Client: My target is D,D-heptose 1,7-bisphosphate phosphatase from Bacteroidota: MKVVFLDRDGVINIERGEYTFRVEDFKIVDGLFDALQHLQEKGFRFIVITNQGGISKQIYNHSDVISVHSYMYEQFKAAGIDLLDVYYCPHHAFREKCICRKPDSLMLEKAIAKYDVDQSRSYFVGDSRRDVLAAEKAGVKGVKVTANDSLMNYLQQII

The starting design is a 65-residue minibinder: QYSFFEIVERFFDSLHEEAVYISNKADEDGIGDDEDVDKLINALLRLVRNGYRAFLRWHRRRRRA

Here is the predicted structure of the unmutated complex.
Amino acid sequence: MKVVFLDRDGVINIERGEYTFRVEDFKIVDGLFDALQHLQEKGFRFIVITNQGGISKQIYNHSDVISVHSYMYEQFKAAGIDLLDVYYCPHHAFREKCICRKPDSLMLEKAIAKYDVDQSRSYFVGDSRRDVLAAEKAGVKGVKVTANDSLMNYLQQII
Amino acid sequence: QYSFFEIVERFFDSLHEEAVYISNKADEDGIGDDEDVDKLINALLRLVRNGYRAFLRWHRRRRRA
């Protein structure tokens, strides 16, 4: 199975410069679903890997993240995109010691083992250096995008 | 019902959260900067990480056999 791993903020939903933990603030990036439909036709599956350190900072909680991710699943389904799974890390580097927060590759390693992902045919699309570092540690190619850019502009890097 | 993989995954996720909780509690109690406490917490997190990775590698090898 080949997978495009996706960061959430700045790739799926608009990066606002603020924490996004309410459904009304979760705005899909223009061109996202057009790009994912193209990739799905090429045989890619999709898994989300996201740091949600606002939980550690007590700005929002797991229930808020679950609500936003339920909405995200609904939007993917409405667009005909099969979203396999979502992994999130609730920790923050300056508040906790943990083993899952990107650039650590553990969330990717979990998904790779669960779905038997072929890393050599798979990519991680993220807007941050820590996404590329996490991908490299897991043996997956990193595709660094500019936050809020249409993923349509990057399809030539995902073959 | 949860599969064997899901049960073991949940176990390691729970261990990880307990290790983080212990670390946070040490900080709250003002002993998080103690060198021996720090070594203990880092050893606990390393144990969880190594066990989790060994499980993930075993599961993947089993699926490919």
């Amino acid at each position: 199975m080949k997978v495009v791993f996706l960061d959430r903020d700045g790739v799926i939903n608009i990066e606002r410069g603020e924490y996004t933990f309410r459904v009304e603030d979760f705005k899909i990036v223009d061109g996202l679903f057009d790009a994912l439909q193209h990739l799905q036709e090429k045989g890619f599956r999709f898994i989300v890997i996201t740091n949600q350190g606002g939980i550690s900072k007590q700005i929002y909680n797991h229930s808020d993240v679950i609500s936003v991710h339920s909405y995200m699943y609904e939007q993917f389904k409405a667009a005909g995109i099969d979203l396999l799974d979502v992994y999130y890390c609730p920790h923050h580097a300056f508040r906790e010691k943990c083993i899952c927060r990107k650039p650590d590759s553990l969330m990717l390693e979990k998904a790779i083992a669960k779905y038997d992902v072929d890393q050599s045919r798979s990519y991680f699309v993220g807007d941050s250096r820590r996404d590329v570092l996490a991908a490299e540690k897991a043996g997956v190619k990193g595709v660094k995008v500019t936050a809020n850019d249409s993923l349509m502009n990057y399809l030539q890097q995902i073959i | 019902q949860y599969s064997f993989f899901e049960i073991v995954e949940r176990f390691f996720d729970s261990l990880h959260e307990e290790a983080v909780y212990i670390s946070n509690k040490a900080d709250e109690d003002g002993i998080g900067d103690d060198e021996d406490v720090d070594k203990l917490i880092n050893a606990l997190l390393r144990l969880v990480r190594n066990g989790y990775r060994a499980f993930l590698r075993w599961h993947r090898r089993r699926r490919r056999a």

How does it sit on the target?

Consultant: All the structures and outcomes here are computed, not measured. The binder lays two helices across a target loop carrying His91, Lys97, Cys98 and Ile99, and a target helix running from Ser105 to Lys114. Binder residues His16, Leu45, Val48 and Arg49 gather around Ile99, while Tyr52 and Leu56 rest on the target helix. Salt bridges reach the target's Lys97, Asp104, Glu109, Lys110 and Asp116.

Client: Should I prioritize glutamate 35 to proline when choosing which binders to make?

Consultant: There is no particular reason to; predicted binding is about the same. Position 35, in the binder's second helix, makes no lasting contact with the target as either residue. The starting sequence remains the working design.

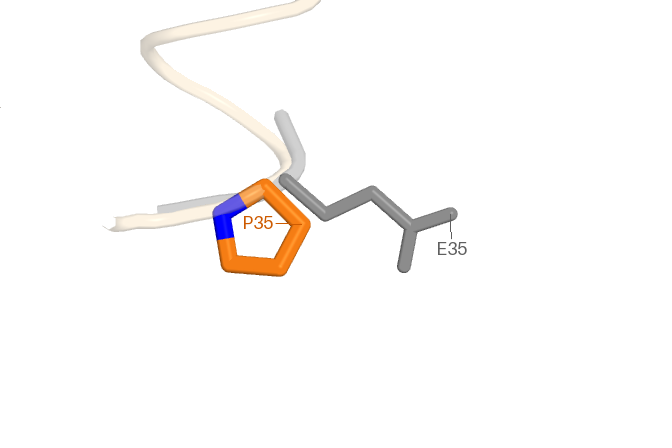
Glutamate 35 to proline, with the old side chain gray and the new one orange; target residues, blue in close-ups, are too distant to appear. Here and below, any dashes link polar atoms that lie close in one sampled model; the discussion ignores those that don't recur across predictions.

Client: Rank glutamate 17 to tyrosine plus serine 23 to tyrosine against the working design: which binds more strongly?

Consultant: The working design, by prediction. In the first helix, Glu17 hydrogen-bonds to the target's His91, whereas Tyr17 only leans against it. Ser23 just grazes the target's Lys97, and Tyr23 lies against both Glu96 and Lys97. The lost hydrogen bond may outweigh the added packing, but this step cannot separate the substitutions.

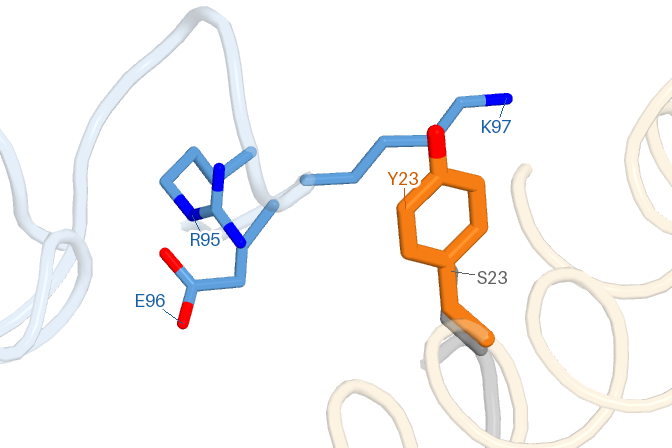
Serine 23 to tyrosine, beside target residues Arg95, Glu96 and Lys97.

Client: Would you expect valine 48 to leucine with leucine 56 to phenylalanine to loosen the binder's hold?

Consultant: No, the pair is predicted to tighten it, and both join the working design. In the second helix, Phe56 keeps leucine's contacts with the target's Glu109, Lys110 and Ala113 and adds Leu106, while Leu48 touches the target's Ile99 more lightly than valine does.

Elsewhere, binder Phe5 reaches Ala113, Glu6 pairs with Lys114 and Tyr52 meets Ile99, although Tyr52 loses its hydrogen bond to Lys110 and Arg53 its salt bridge to Asp104. The larger ring plausibly covers the target helix better, but neither substitution can take sole credit.

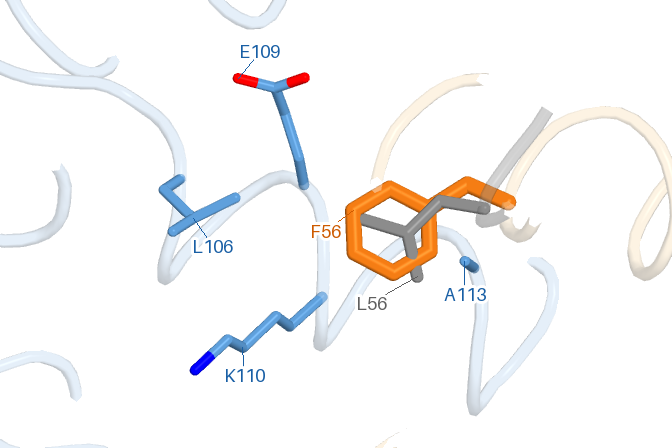
Leucine 56 to phenylalanine, with target residues Leu106, Glu109, Lys110 and Ala113.

Client: Tell me whether leucine 45 to arginine affects binding.

Consultant: It seems to: predicted binding weakens, so leucine stays. Arg45 keeps this second-helix position's contacts with the target's Lys97 and Ile99, and even adds a hydrogen bond to the Cys98 backbone. Placing a positive charge beside a lysine and a hydrophobic isoleucine may cost more than that bond returns.

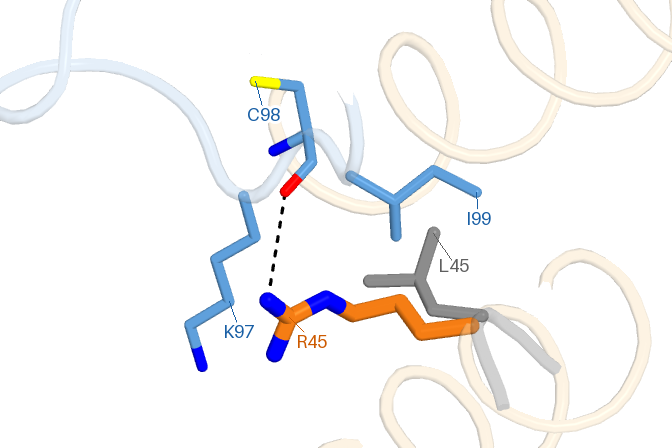
Leucine 45 to arginine, with target residues Lys97, Cys98 and Ile99.

Client: Could you tell me how binding shifts, if at all, with glutamate 17 to arginine?

Consultant: It shifts downward in the prediction. The hydrogen bond to the target's His91 disappears, and arginine finds no stable partner. Tyrosine also gives up that bond, which suggests it is worth keeping.

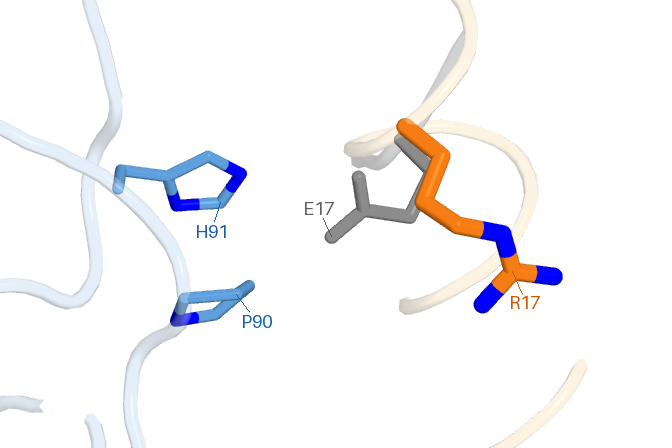
Glutamate 17 to arginine, near target residues Pro90 and His91.

Client: Should I prioritize tyrosine 52 to methionine?

Consultant: No, deprioritize it; predicted binding falls. From the second helix, Tyr52 spans the target's Ile99, Leu106 and Lys110, linking loop and helix. Methionine reaches only Leu106, and binder Phe56 loses its own contact there. Binder Glu9 picks up Lys110, apparently too little to replace the broad ring.

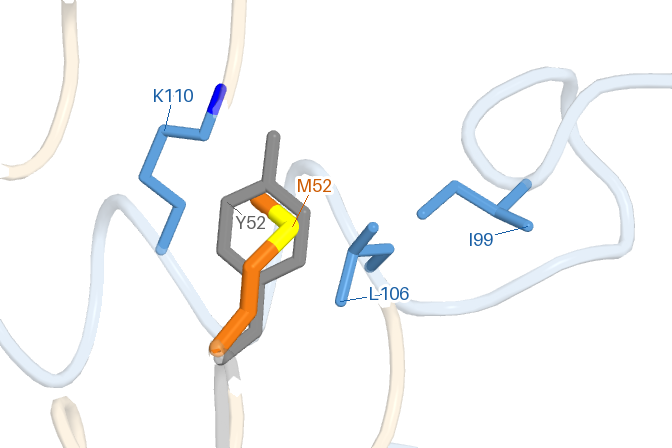
Tyrosine 52 to methionine, with target residues Ile99, Leu106 and Lys110.

Client: How does histidine 16 to isoleucine plus arginine 63 to tyrosine rank against the working design?

Consultant: The working design is predicted to bind more strongly. His16, in the first helix, nestles against the target's Cys98, Ile99 and Cys100 and hydrogen-bonds to the Ile99 backbone; isoleucine retains only packing against Ile99. Near the binder's end, Tyr63 still touches the target's Asp116 but lacks arginine's hydrogen bond to the Lys114 backbone.

Binder Val20 also parts from Cys98 and Tyr52 from Ile99, while Phe5 and Glu9 gain contact with Lys110. Either substitution could be responsible for the decline.

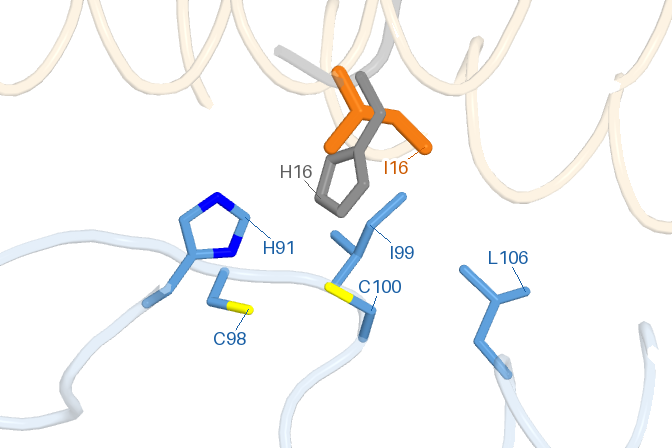
Histidine 16 to isoleucine, among target residues His91, Cys98, Ile99, Cys100 and Leu106.

Client: Would you expect arginine 63 to isoleucine to loosen the hold?

Consultant: No, the modelled hold tightens, and Ile63 is carried forward. It rests against the target's Asp116, as arginine does, and gives up the hydrogen bond to the Lys114 backbone. The contacts don't explain the gain, but that bond appears dispensable.

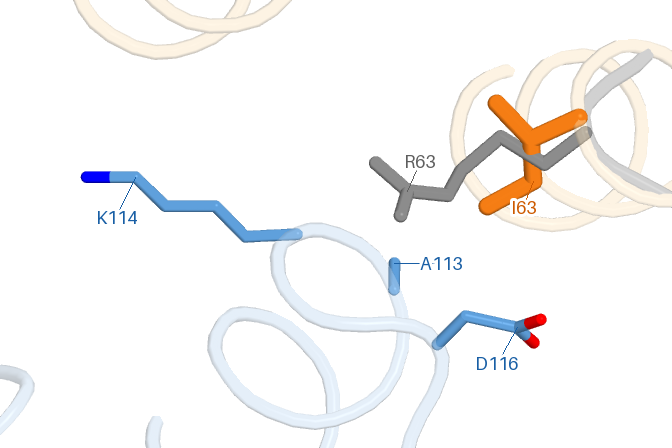
Arginine 63 to isoleucine, with target residues Ala113, Lys114 and Asp116.

Client: Tell me whether leucine 45 to phenylalanine makes a difference.

Consultant: It seems to: predicted binding improves, and Phe45 enters the working design. The ring keeps the target's Lys97 and Ile99 and also covers Cys98 between them. Taken with the arginine result, this suggests that the loop favors a broad, uncharged surface here.

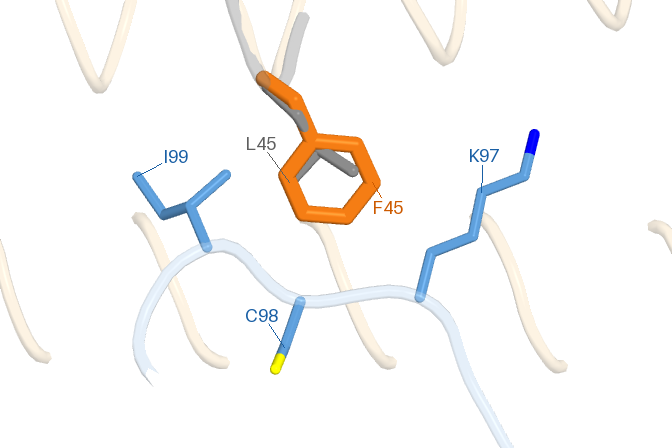
Leucine 45 to phenylalanine, with target residues Lys97, Cys98 and Ile99.

Client: How does binding shift, if at all, with tyrosine 52 to glutamine?

Consultant: It is predicted to shift downward. Glutamine only brushes the target's Ile99, Leu106 and Lys110, where tyrosine sits snugly. Binder Phe45 loses Cys98 and Phe56 loses Leu106, though Glu9 gains contacts with Lys110 and Lys114. As with methionine, removing the ring seems to unsettle its neighbors.

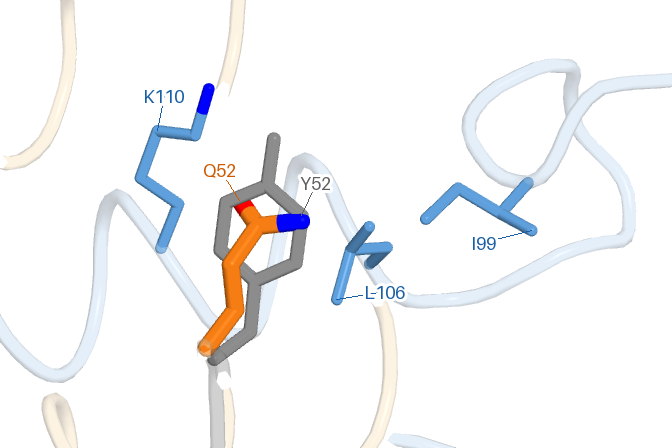
Tyrosine 52 to glutamine, with target residues Ile99, Leu106 and Lys110.

Client: Should leucine 15 to glutamine with arginine 49 to lysine be a priority?

Consultant: No; computed binding falls. Position 15, in the first helix, has no stable target contact either way. In the second, Lys49 reproduces arginine's packing against the target's Ile99 and its salt bridge to Asp104. Binder Glu6 loses its packing against Lys114, but the contacts offer no clear explanation.

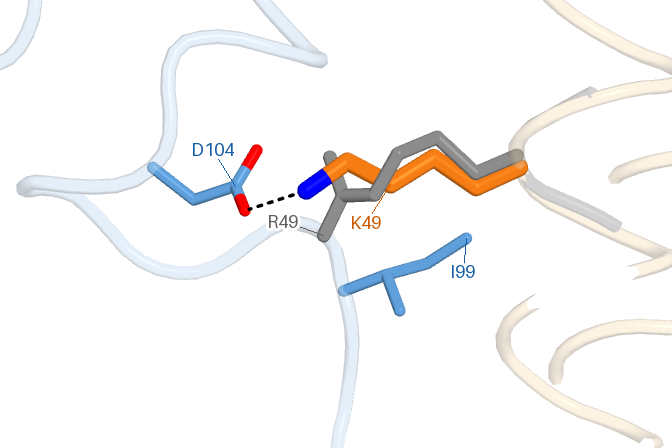
Arginine 49 to lysine, with target residues Ile99 and Asp104.

Client: Rank phenylalanine 5 to glutamate against the working design.

Consultant: The working design is expected to bind more strongly. Phe5, early in the first helix, covers the target's Ala113 and Lys114; glutamate holds neither. Binder Glu6 also lets go of Lys114, and Ile63 of Asp116, while His59 and Arg64 settle against those two residues respectively. The ring probably helps seat this end of the interface.

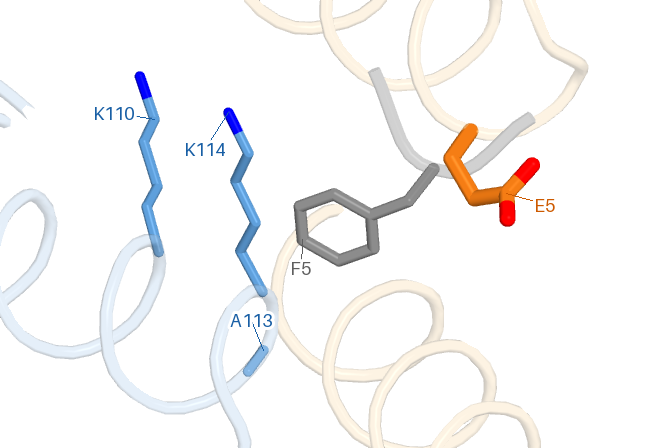
Phenylalanine 5 to glutamate, near target residues Lys110, Ala113 and Lys114.

Client: Would glutamate 6 to tyrosine with histidine 16 to leucine loosen the hold?

Consultant: Yes, the predicted hold loosens. Tyr6 forfeits glutamate's packing and salt bridge with the target's Lys114. Leu16 touches the target's His91, Ile99 and Cys100, but loses Cys98 and the backbone hydrogen bond, which its side chain cannot make. Binder Val20 also loses Cys98, while Arg64 gains packing against Asp116. Both substitutions remove a polar interaction, so either may matter.

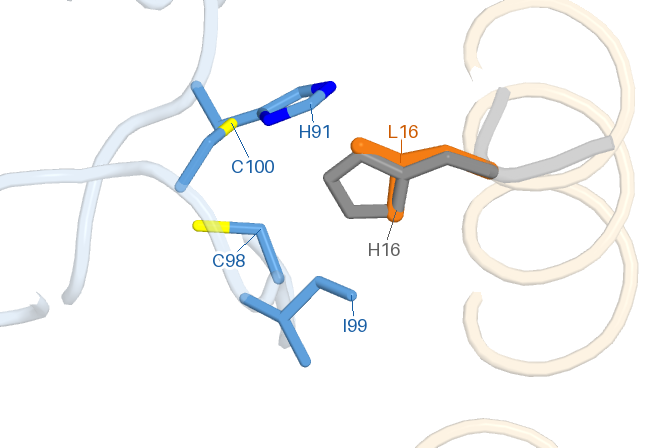
Histidine 16 to leucine, with target residues His91, Cys98, Ile99 and Cys100.

Client: Tell me whether tyrosine 52 to phenylalanine affects binding.

Consultant: It seems to: predicted binding weakens sharply. Tyrosine lies across the target's Ile99, Leu106 and Lys110, but the variant cannot be placed reliably, so its contacts are unknown. Only the hydroxyl is removed, which suggests that a ring alone is insufficient. Since Tyr52 shows no hydrogen bond to the target in the working design, the reason is unclear.

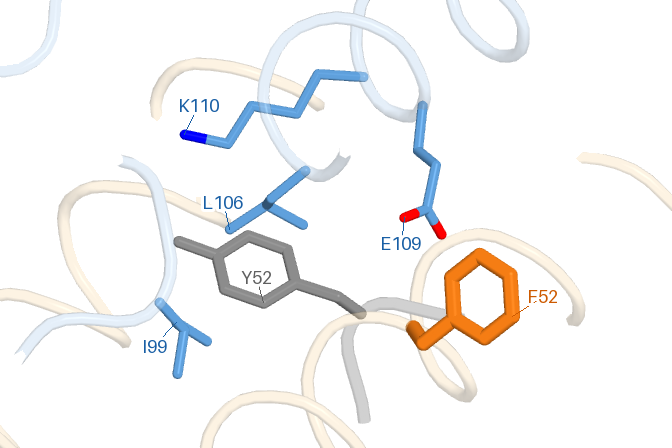
Tyrosine 52 to phenylalanine, overlaid on the working design's pose, with target residues Ile99, Leu106, Glu109 and Lys110.

Client: Could you tell me how binding shifts with glutamate 6 to aspartate?

Consultant: It doesn't shift appreciably in the prediction. The shorter aspartate loses the packing against the target's Lys114 but preserves the salt bridge, so charge may be what counts here. The working design keeps Glu6.

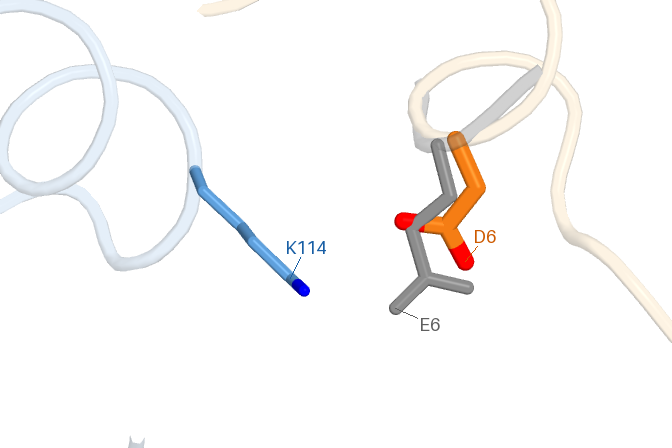
Glutamate 6 to aspartate, beside target residue Lys114.

Client: Should I prioritize serine 14 to glycine?

Consultant: There is no particular reason to; computed binding is essentially unchanged. Neither residue engages the target from this first-helix position. Glycine generally destabilizes helices, though no penalty shows in this step. Ser14 stays.

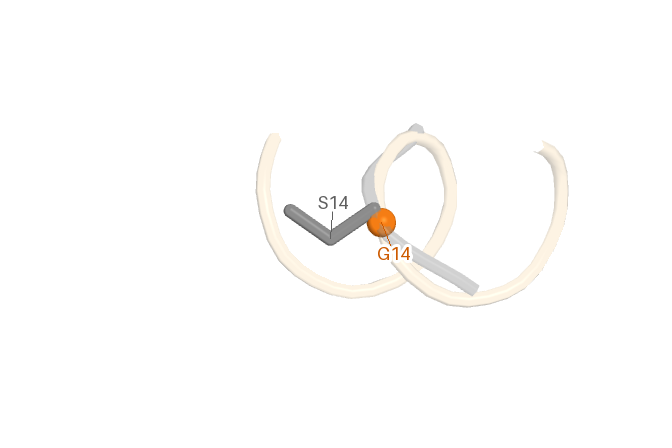
Serine 14 to glycine, with no target residue near enough to draw.

Client: Which binds more strongly, the working design or glycine 32 to aspartate plus arginine 49 to lysine?

Consultant: The working design, according to the prediction. Position 32, in a binder loop, stays clear of the target, and Lys49 again keeps arginine's contacts with the target's Ile99 and Asp104. The contacts leave the drop unexplained. Lysine is common to two unfavorable pairs, which casts suspicion on it, but neither step isolates it.

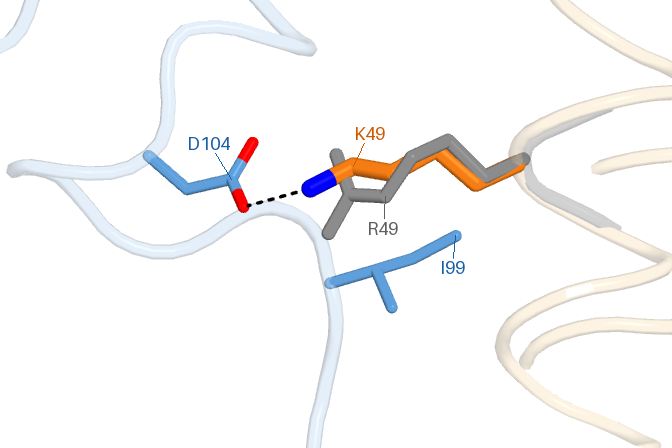
Arginine 49 to lysine, beside target residues Ile99 and Asp104.

Client: Would you expect arginine 53 to glutamate to loosen the hold?

Consultant: Yes, it is predicted to loosen. Arg53, in the second helix, forms a salt bridge with the target's Glu109, and glutamate puts a negative charge there instead. Binder Arg49 picks up a bridge to Glu109, apparently without offsetting the repulsion. Arg53 stays.

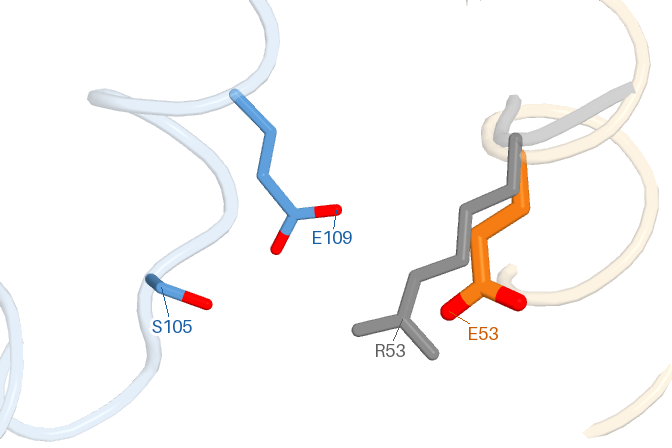
Arginine 53 to glutamate, with target residues Ser105 and Glu109.

Client: Which design comes out best overall?

Consultant: The one combining valine 48 to leucine, leucine 56 to phenylalanine, arginine 63 to isoleucine and leucine 45 to phenylalanine. It is predicted to bind far better than the start, with a confidently modelled interface: QYSFFEIVERFFDSLHEEAVYISNKADEDGIGDDEDVDKLINALFRLLRNGYRAFFRWHRRRIRA

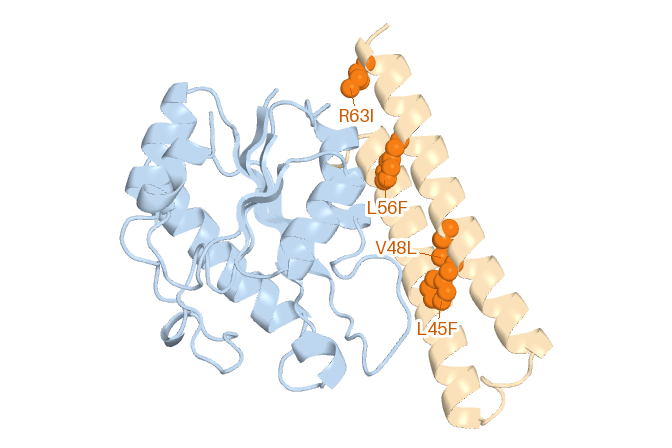
The final complex, with the target pale blue, the binder pale orange and side chains that differ from the start as orange spheres.

Client: So what does this target want from a binder?

Consultant: The predictions favor an aromatic center: binder Phe45 on the target loop around Ile99, Tyr52 spanning loop and helix, and Phe56 on the helix, though its gain comes paired with Leu48. Position 52 looks the most demanding, since even phenylalanine fares far worse. At the edge, they favor hydrophobic Phe5 against the target's Ala113 and Lys114, and Ile63 beside Asp116.

Around that center, they favor matched polar partners: binder Glu17 for His91, Arg53 for Glu109 and probably either acidic residue at position 6 for Lys114. Binder His16 and Arg49 look worth keeping, though that evidence comes from paired substitutions. They disfavor arginine at 45, reversing the charge at 17 or 53, and removing the rings at 5 or 52. An added contact is no guarantee of improvement, and the single substitutions away from the interface bring no predicted gain.